Side-chain preferences of a minibinder against a DUF6265 domain-containing protein

The surface that the binder covers on its target, a DUF6265 domain-containing protein from Alphaproteobacteria, is made of β-strands and their adjoining loops, where aromatic and aliphatic side chains lie among polar and charged ones. The binder is a helical protein of 85 residues. All structures here are computed, and each effect comes from comparing predicted interfaces rather than from measurement.

Target sequence: MAFAGVATDARAQTNPRAMIRLLKPGQPPKPCQLSDLQWLEGDWVGQMPFGPVEHVKLPIAFGHMPGFVRAMNPDGVVFYEIVVFAQIGATIAQQVKHFTSSLVGWEPKDTHLERFLVERDGDTYFFDGFTLSRTGPDSYTVFFLNRDGDKELDTLIVPFKRKT

Starting binder sequence: DEEKEKFKENFKYFLKKFKKFLEKNPEFKLKDVENKIKAQDVIAKYLQANPGFTFMHQVFIVVTSSKKDNSGEQKKQLIDVVKKQ

Computed backbone of the complex, before any changes:
């Protein structure tokens, strides 16, 4: 049937939206153990289209891989994030709160963003609108869907390298 | 290139929505010289009211940038919207 080989034209074309999955209403999240993401622990630097971003991911404990994000430019800190990859029953989710450099939250006080796992293909984890794809022992790529509700705007590609 | 054109289009879309937000929420208007921190705080209030809007990483990068590239035009447009509302 479908064959993802090197002999076809499909992989020669870049279509970042194809790396996005959305969880449909009523669709159960994909079962997964958080321990399978242990490779994601540690310090990473990503390259967003308009600037660098640092990710620190602490070791998994008590069903959580917590982390911090610092986005920066030559003039200072742009924003912070607190991110938790969490075991939630049989599945996993990414949980996020964002803050300005003066610690004003993007989300209301008692809320957070939550993206359940939709699909998994080896070391590629398709969360709802956010995909982590391992590209090597010290590298991964993030695909992130920008949208306004149902209106899709674009898909970001953010390559990450382990910080040395 | 195509990525830069898409960014410009998406940023213009954001500005249209953000301007309407400021018109409906006059307590967030800034009339004086633009301040990066105050502008960021107003944008954060917009996000709190629009949780399904996820194009904000690039907006915050634009607000804090001092470079004279494509983001410089977007930063000036944003400052004008915040300052004149």
């Amino acid at each position: 049937m479908a064959f993802a080989g090197v002999a076809t034209d499909a992989r020669a074309q870049t279509n970042p939206r194809a790396m996005i999955r959305l969880l449909k209403p009523g669709q159960p999240p994909k079962p997964c153990q958080l321990s399978d993401l242990q490779w994601l622990e540690g310090d990473w630097v990503g390259q967003m289209p308009f600037g660098p971003v640092e990710h620190v991911k602490l070791p998994i404990a008590f069903g959580h891989m917590p982390g911090f994000v610092r986005a920066m430019n030559p003039d200072g800190v742009v924003f912070y994030e607190i991110v938790v990859f969490a075991q939630i029953g049989a599945t996993i989710a990414q949980q996020v709160k964002h803050f300005t450099s003066s610690l004003v939250g993007w989300e209301p006080k008692d809320t957070h963003l939550e993206r359940f796992l939709v699909e998994r293909d080896g070391d590629t984890y398709f969360f709802d609108g956010f995909t982590l794809s391992r590209t090597g022992p010290d590298s991964y790529t993030v695909f992130f869907l920008n949208r306004d509700g149902d209106k899709e705007l674009d898909t970001l590609i953010v390559p990450f390298k382990r910080k040395t | 290139d195509e990525e830069k054109e898409k960014f410009k289009e998406n940023f213009k879309y954001f500005l249209k929505k953000f301007k309407k937000f400021l018109e409906k929420n006059p307590e967030f208007k800034l009339k004086d010289v633009e301040n990066k921190i105050k502008a960021q705080d107003v944008i954060a209030k917009y996000l709190q009211a629009n949780p399904g809007f996820t194009f904000m990483h690039q907006v915050f990068i634009v607000v804090t940038s001092s470079k004279k590239d494509n983001s410089g035009e977007q930063k000036k447009q944003l400052i004008d919207v915040v300052k004149k509302q």

In the starting model, binder helix 1 lies along target D148, L153 and D154, while helix 3 runs past target T100 to E107. The following loop meets target F144 to G149, and helix 4 faces target M48, F50, F79 and W106. Each mutant is compared with the template, the best design up to that point.

The predicted effect of Q40F with L47I, both in helix 3, is unfavorable for binding. The new side chains still rest against target T100 and W106, respectively, but binder Q48 loses its backbone hydrogen bond with W106, and packing shifts along helix 4. Either removing the amide or introducing β-branching could be responsible, and this pair cannot distinguish them.

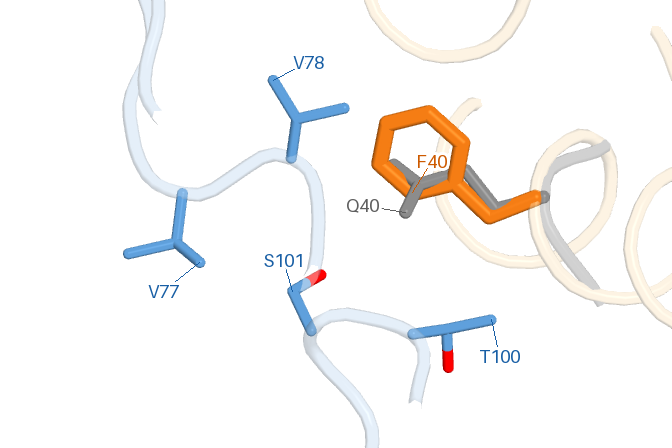
Binder mutation Q40F beside target V77, V78, T100 and S101, with the old side chain gray, the new one orange and target residues blue. Throughout, dashed lines are the polar contacts of just the one model drawn; a bond that most other predictions lack is treated as absent in the text.

Applied to the template, F60M strongly favors predicted binding. In helix 4, the phenylalanine contacts target T100 and W106, whereas methionine keeps only W106. Binder T64 also loses its hydrogen bonding to target N73, and binder D69 approaches the like charge of target D75. These changes do not explain the gain, although a flexible side chain may fit here more easily than a rigid ring. F60M is carried forward.

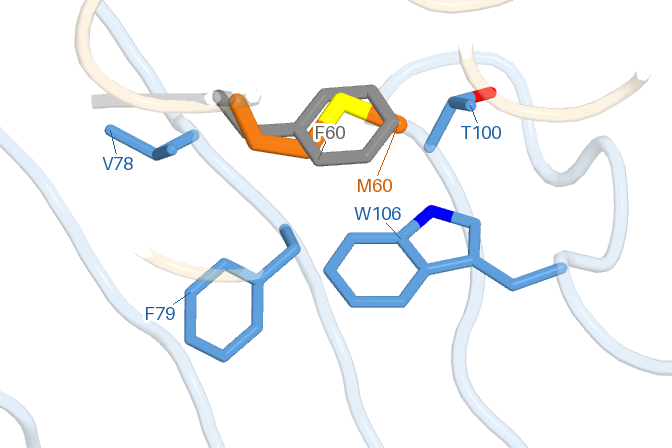
Binder mutation F60M with target V78, F79, T100 and W106.

With F53P, the binder is predicted to hold the target far less firmly. Both residues lie against target D148 from the loop preceding helix 4, but neighboring binder G52 loses its backbone hydrogen bond with target G149, and binder M56 leaves target W106. Despite some new contacts elsewhere, proline probably restricts a loop whose backbone must match the target's.

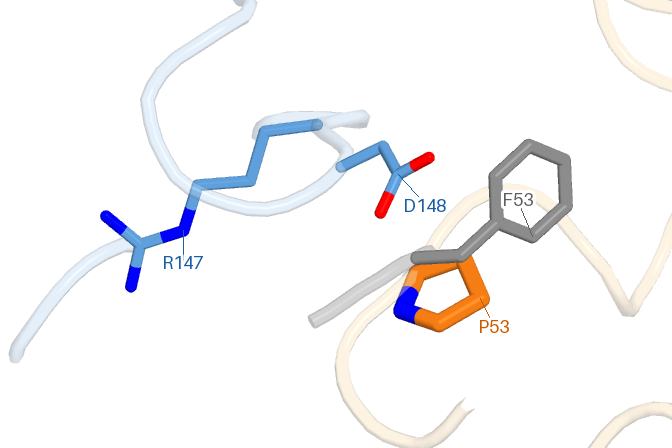
Binder mutation F53P with target R147 and D148.

For Y13K, in helix 1, the prediction is a large reduction in binding. The tyrosine hydrogen-bonds to target D148 and lies against D148, K151 and L153. Lysine keeps none of this and places a positive charge near target K151, while binder N10 loses its hydrogen bond to target D154. Lost packing and charge repulsion plausibly act together.

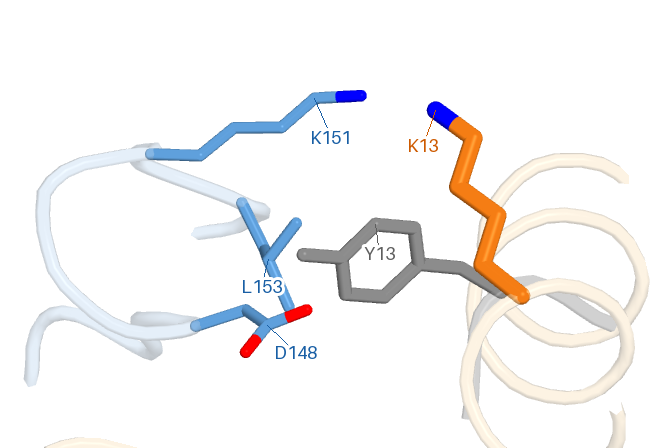
Binder mutation Y13K with target D148, K151 and L153.

The computed effect of I61A, in helix 4, is favorable for binding. Alanine retains the isoleucine's contact with target F50, adds one with V78, and hydrogen-bonds through its backbone to target N73. Binder M60 and T64 also gain contacts with target V78 and G76, respectively, suggesting that a smaller side chain lets the helix settle closer. I61A joins F60M in the template.

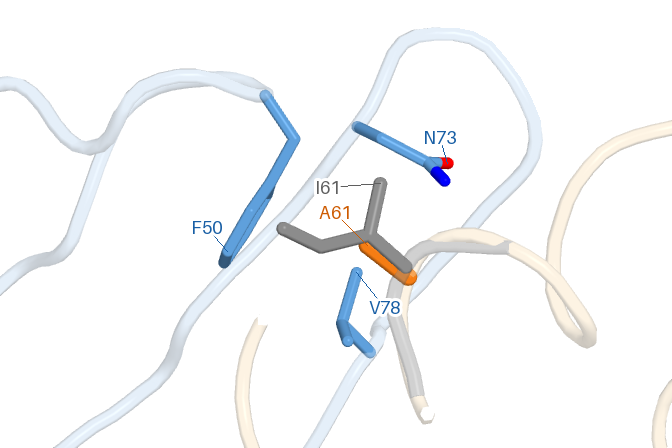
Binder mutation I61A with target F50, N73 and V78.

Introduced together, Q48R in helix 3 and T64F in helix 4 strongly disfavor modelled binding. Arginine preserves the glutamine's contacts with target G105 to E107 and reaches P108. Phenylalanine extends the threonine's footprint on target G76 and V78 to D75 and V77. However, binder K36 and Q40 lose hydrogen bonds to the target backbone at D75, V77 and S101. The added bulk may displace helix 3, though neither mutation can be blamed alone.

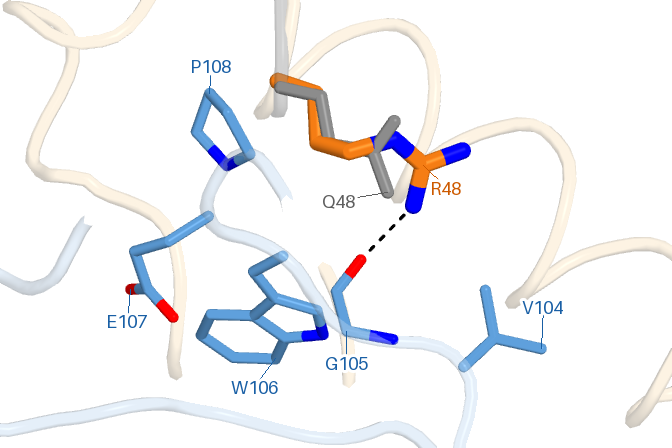
Binder mutation Q48R with target V104, G105, W106, E107 and P108.

With L47V and D69K, the binder is expected to grip the target less firmly. Valine maintains the contact of helix 3 with target W106. In the loop after helix 4, lysine removes the negative charge near target D75 but only grazes P74 and D75, forming no salt bridge. Binder M60 also loses contact with target V78. Any relief of repulsion seems to be outweighed, but the source of the cost is unresolved.

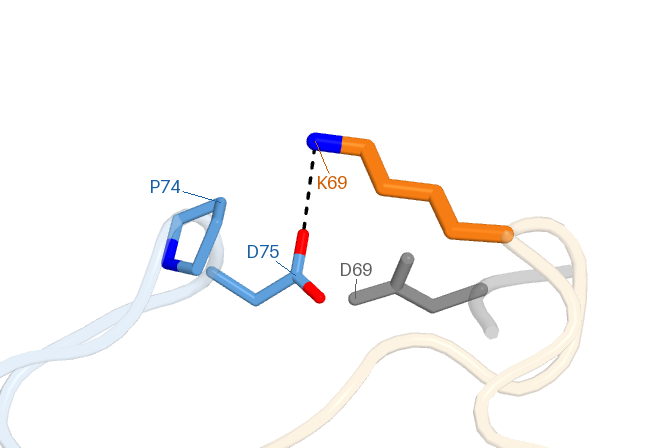
Binder mutation D69K with target P74 and D75.

For M56G with D69S, the prediction is enhanced binding. Glycine gives up most of the methionine's contact with target W106 at the start of helix 4, and serine removes the like charge beside target D75. Binder H57 gains a hydrogen bond to target H98, while binder Q58 bonds to target N146 and meets L156. Better seating of the helix, reduced repulsion or both may account for this, and both mutations enter the template.

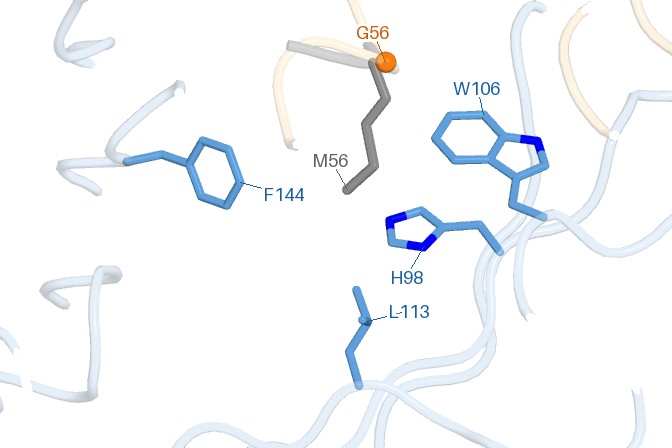
Binder mutation M56G with target H98, W106, L113 and F144.

The modelled effect of T54E, in the loop before helix 4, is roughly neutral for binding. Threonine contacts target F144 and hydrogen-bonds to the backbone of L145 and R147. Glutamate exchanges these interactions for salt bridges with target R115 and R147, keeping the backbone-to-backbone bond with R147. The exchange appears even, and the template retains threonine.

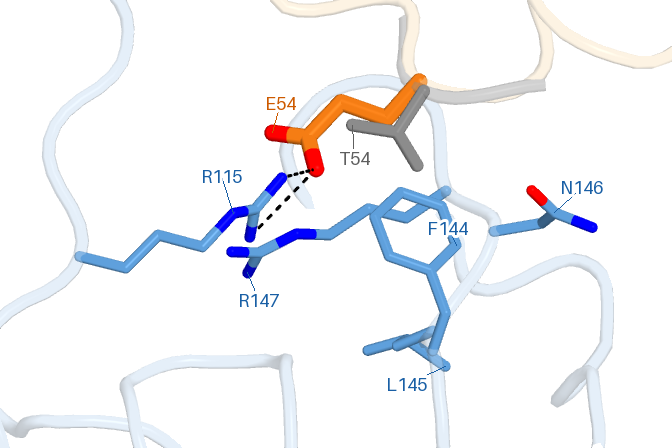
Binder mutation T54E with target R115, F144, L145, N146 and R147.

Placed in helix 4 of the template, Q58F strongly disfavors predicted binding. The ring still touches target L156 but cannot reproduce the glutamine's hydrogen bond to N146. Helix 1 also rearranges its contacts, gaining some while binder K6 and N10 both lose their hold on target L153. Although hydrophobic residues lie nearby, the site may not accept a ring without disturbing the wider interface.

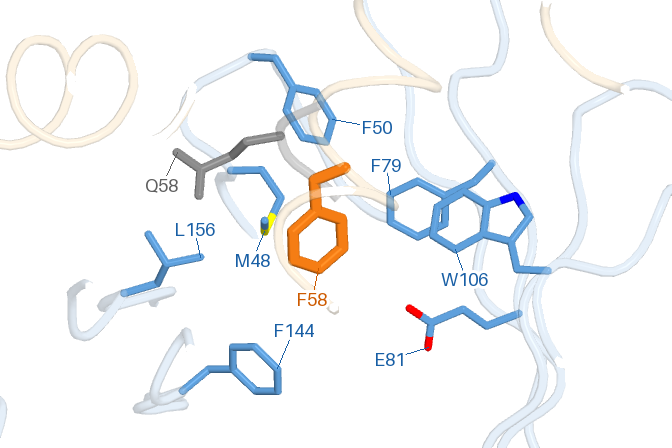
Binder mutation Q58F with target M48, F50, F79, E81, W106, F144 and L156.

With L47I alone, the binder is predicted to hold the target about as firmly as before, and the template is unchanged. Isoleucine covers target W106 as leucine does, although binder H57 loses contact with target M48. This tolerance points to Q40F as the likelier liability in the first mutant, with the caveat that the template has since changed.

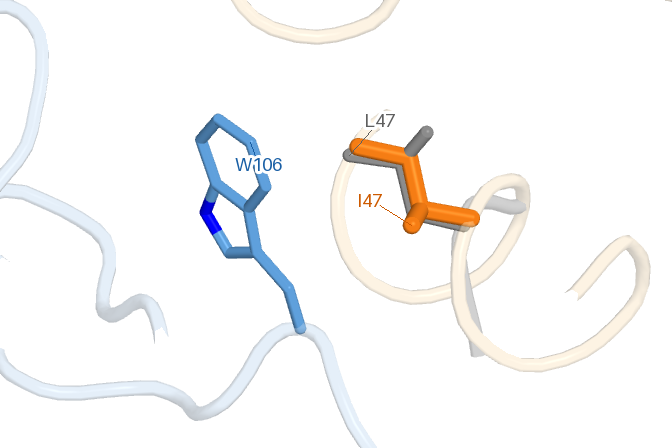
Binder mutation L47I with target W106.

For K6L, in helix 1, the prediction is essentially no change in binding. Leucine loses the lysine's hydrogen bond to the backbone of target L153 but still lies against D154. That bond therefore seems to contribute little, perhaps because water competes for it. The template keeps lysine.

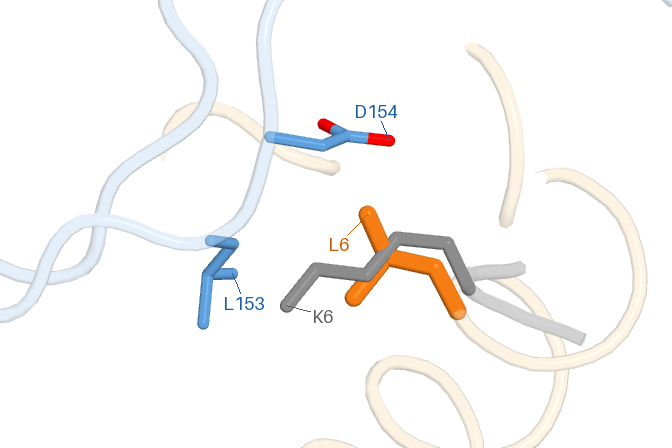
Binder mutation K6L with target L153 and D154.

The combined effect of K17H in helix 1 and F53S in the loop before helix 4 is computed to be unfavorable for binding. Histidine scarcely reaches target D148, so the lysine's salt bridge disappears, and binder Y13 also loses its hydrogen bond to that aspartate. Serine keeps the phenylalanine's contact with target D148 and bonds to the backbone of G149, while binder Y46 and F55 gain hydrogen bonds. These additions apparently fail to replace the original network, although the two mutations are not separated.

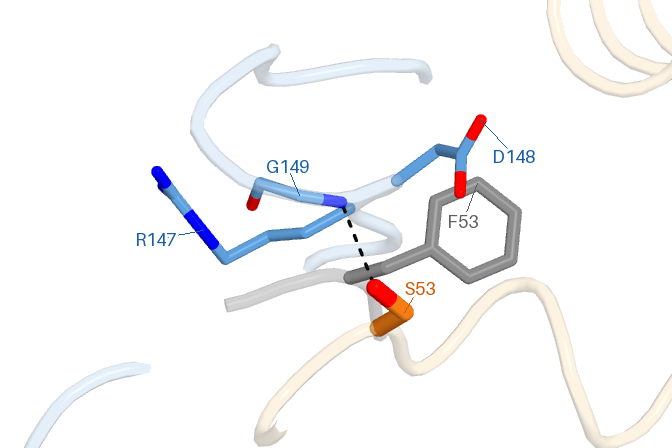
Binder mutation F53S with target R147, D148 and G149.

Applied jointly to the template, N10L and F55D disfavor predicted binding. In helix 1, leucine keeps the asparagine's contact with target L153 and adds D154. In the loop, aspartate gains a hydrogen bond to target N146 but forfeits the phenylalanine's packing against L153 and sits near the negative charge of target D154. Binder Q58 also loses its bond to target N146. Replacing a ring with an acid is a plausible cause, but N10L may contribute.

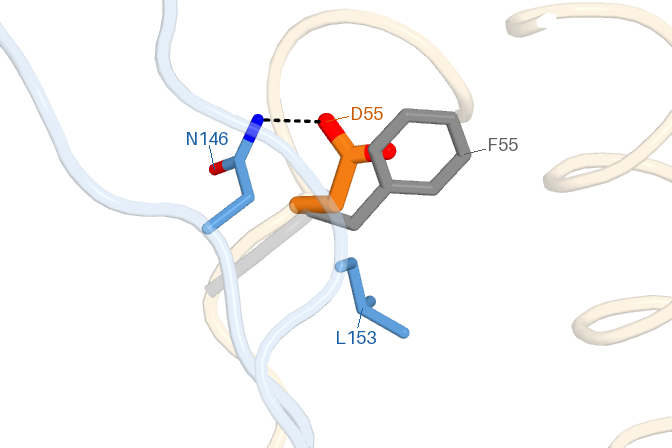
Binder mutation F55D with target N146 and L153.

With I37N, in helix 3, the modelled hold on the target is about the same. Isoleucine only brushes target S101 and S102, whereas asparagine hydrogen-bonds to S101. Binder D41 meanwhile loses its bond to target S102, so one polar contact seems to replace another. The mutation is not retained.

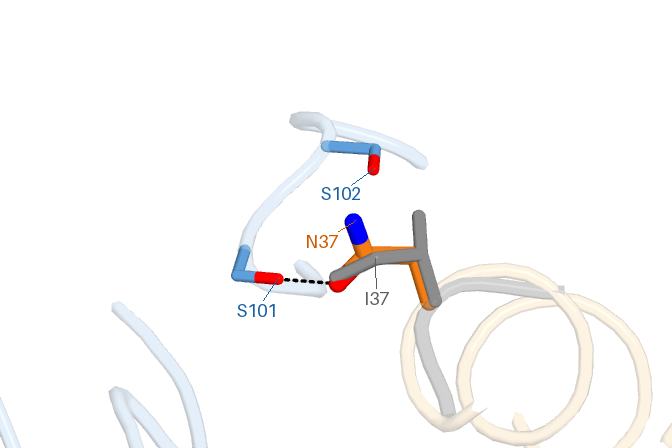
Binder mutation I37N with target S101 and S102.

The best design of the series carries M56G, F60M, I61A and D69S. Its predicted binding is far better than that of the starting design, and its interface is modelled with confidence.

Final binder sequence: DEEKEKFKENFKYFLKKFKKFLEKNPEFKLKDVENKIKAQDVIAKYLQANPGFTFGHQVMAVVTSSKKSNSGEQKKQLIDVVKKQ

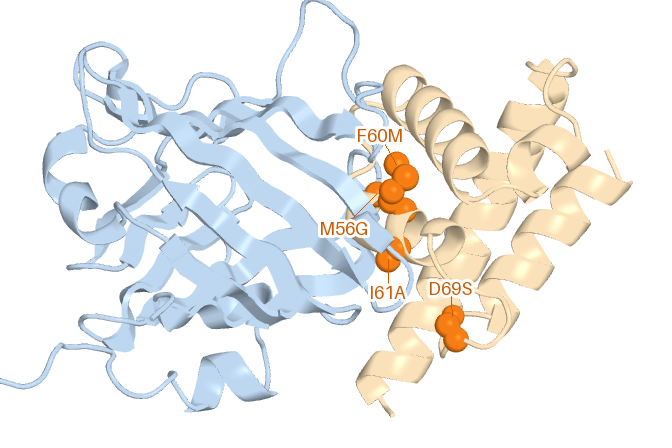
The final complex, with the target pale blue, the binder pale orange and the side chains that differ from the start shown as orange spheres.

The predictions favor a binder whose helix 4 meets target F50, V78 and W106 without excess bulk, with flexible methionine at position 60 and small alanine at 61, each supported by a single mutation. On the same helix, a hydrogen-bonding glutamine is much preferred to phenylalanine at 58. Binder H57 sits among target M48, F79, H98, W106 and F144, though no mutant tests it. Glycine at 56 and uncharged serine at 69 are favored as a pair.

Around target D148 and L153, the models favor tyrosine at binder position 13 and a loop able to pair with the target backbone. Paired mutations give more tentative support to binder K17, Q40 and F55, while positions 6, 37, 47 and 54 each tolerate an alternative. The changes to avoid are lysine at 13, proline at 53, phenylalanine at 58, added bulk at 48 and 64 together, and probably an acid at 55. Against this surface, predicted binding appears to benefit more from a close fit and compatible charges than from larger side chains.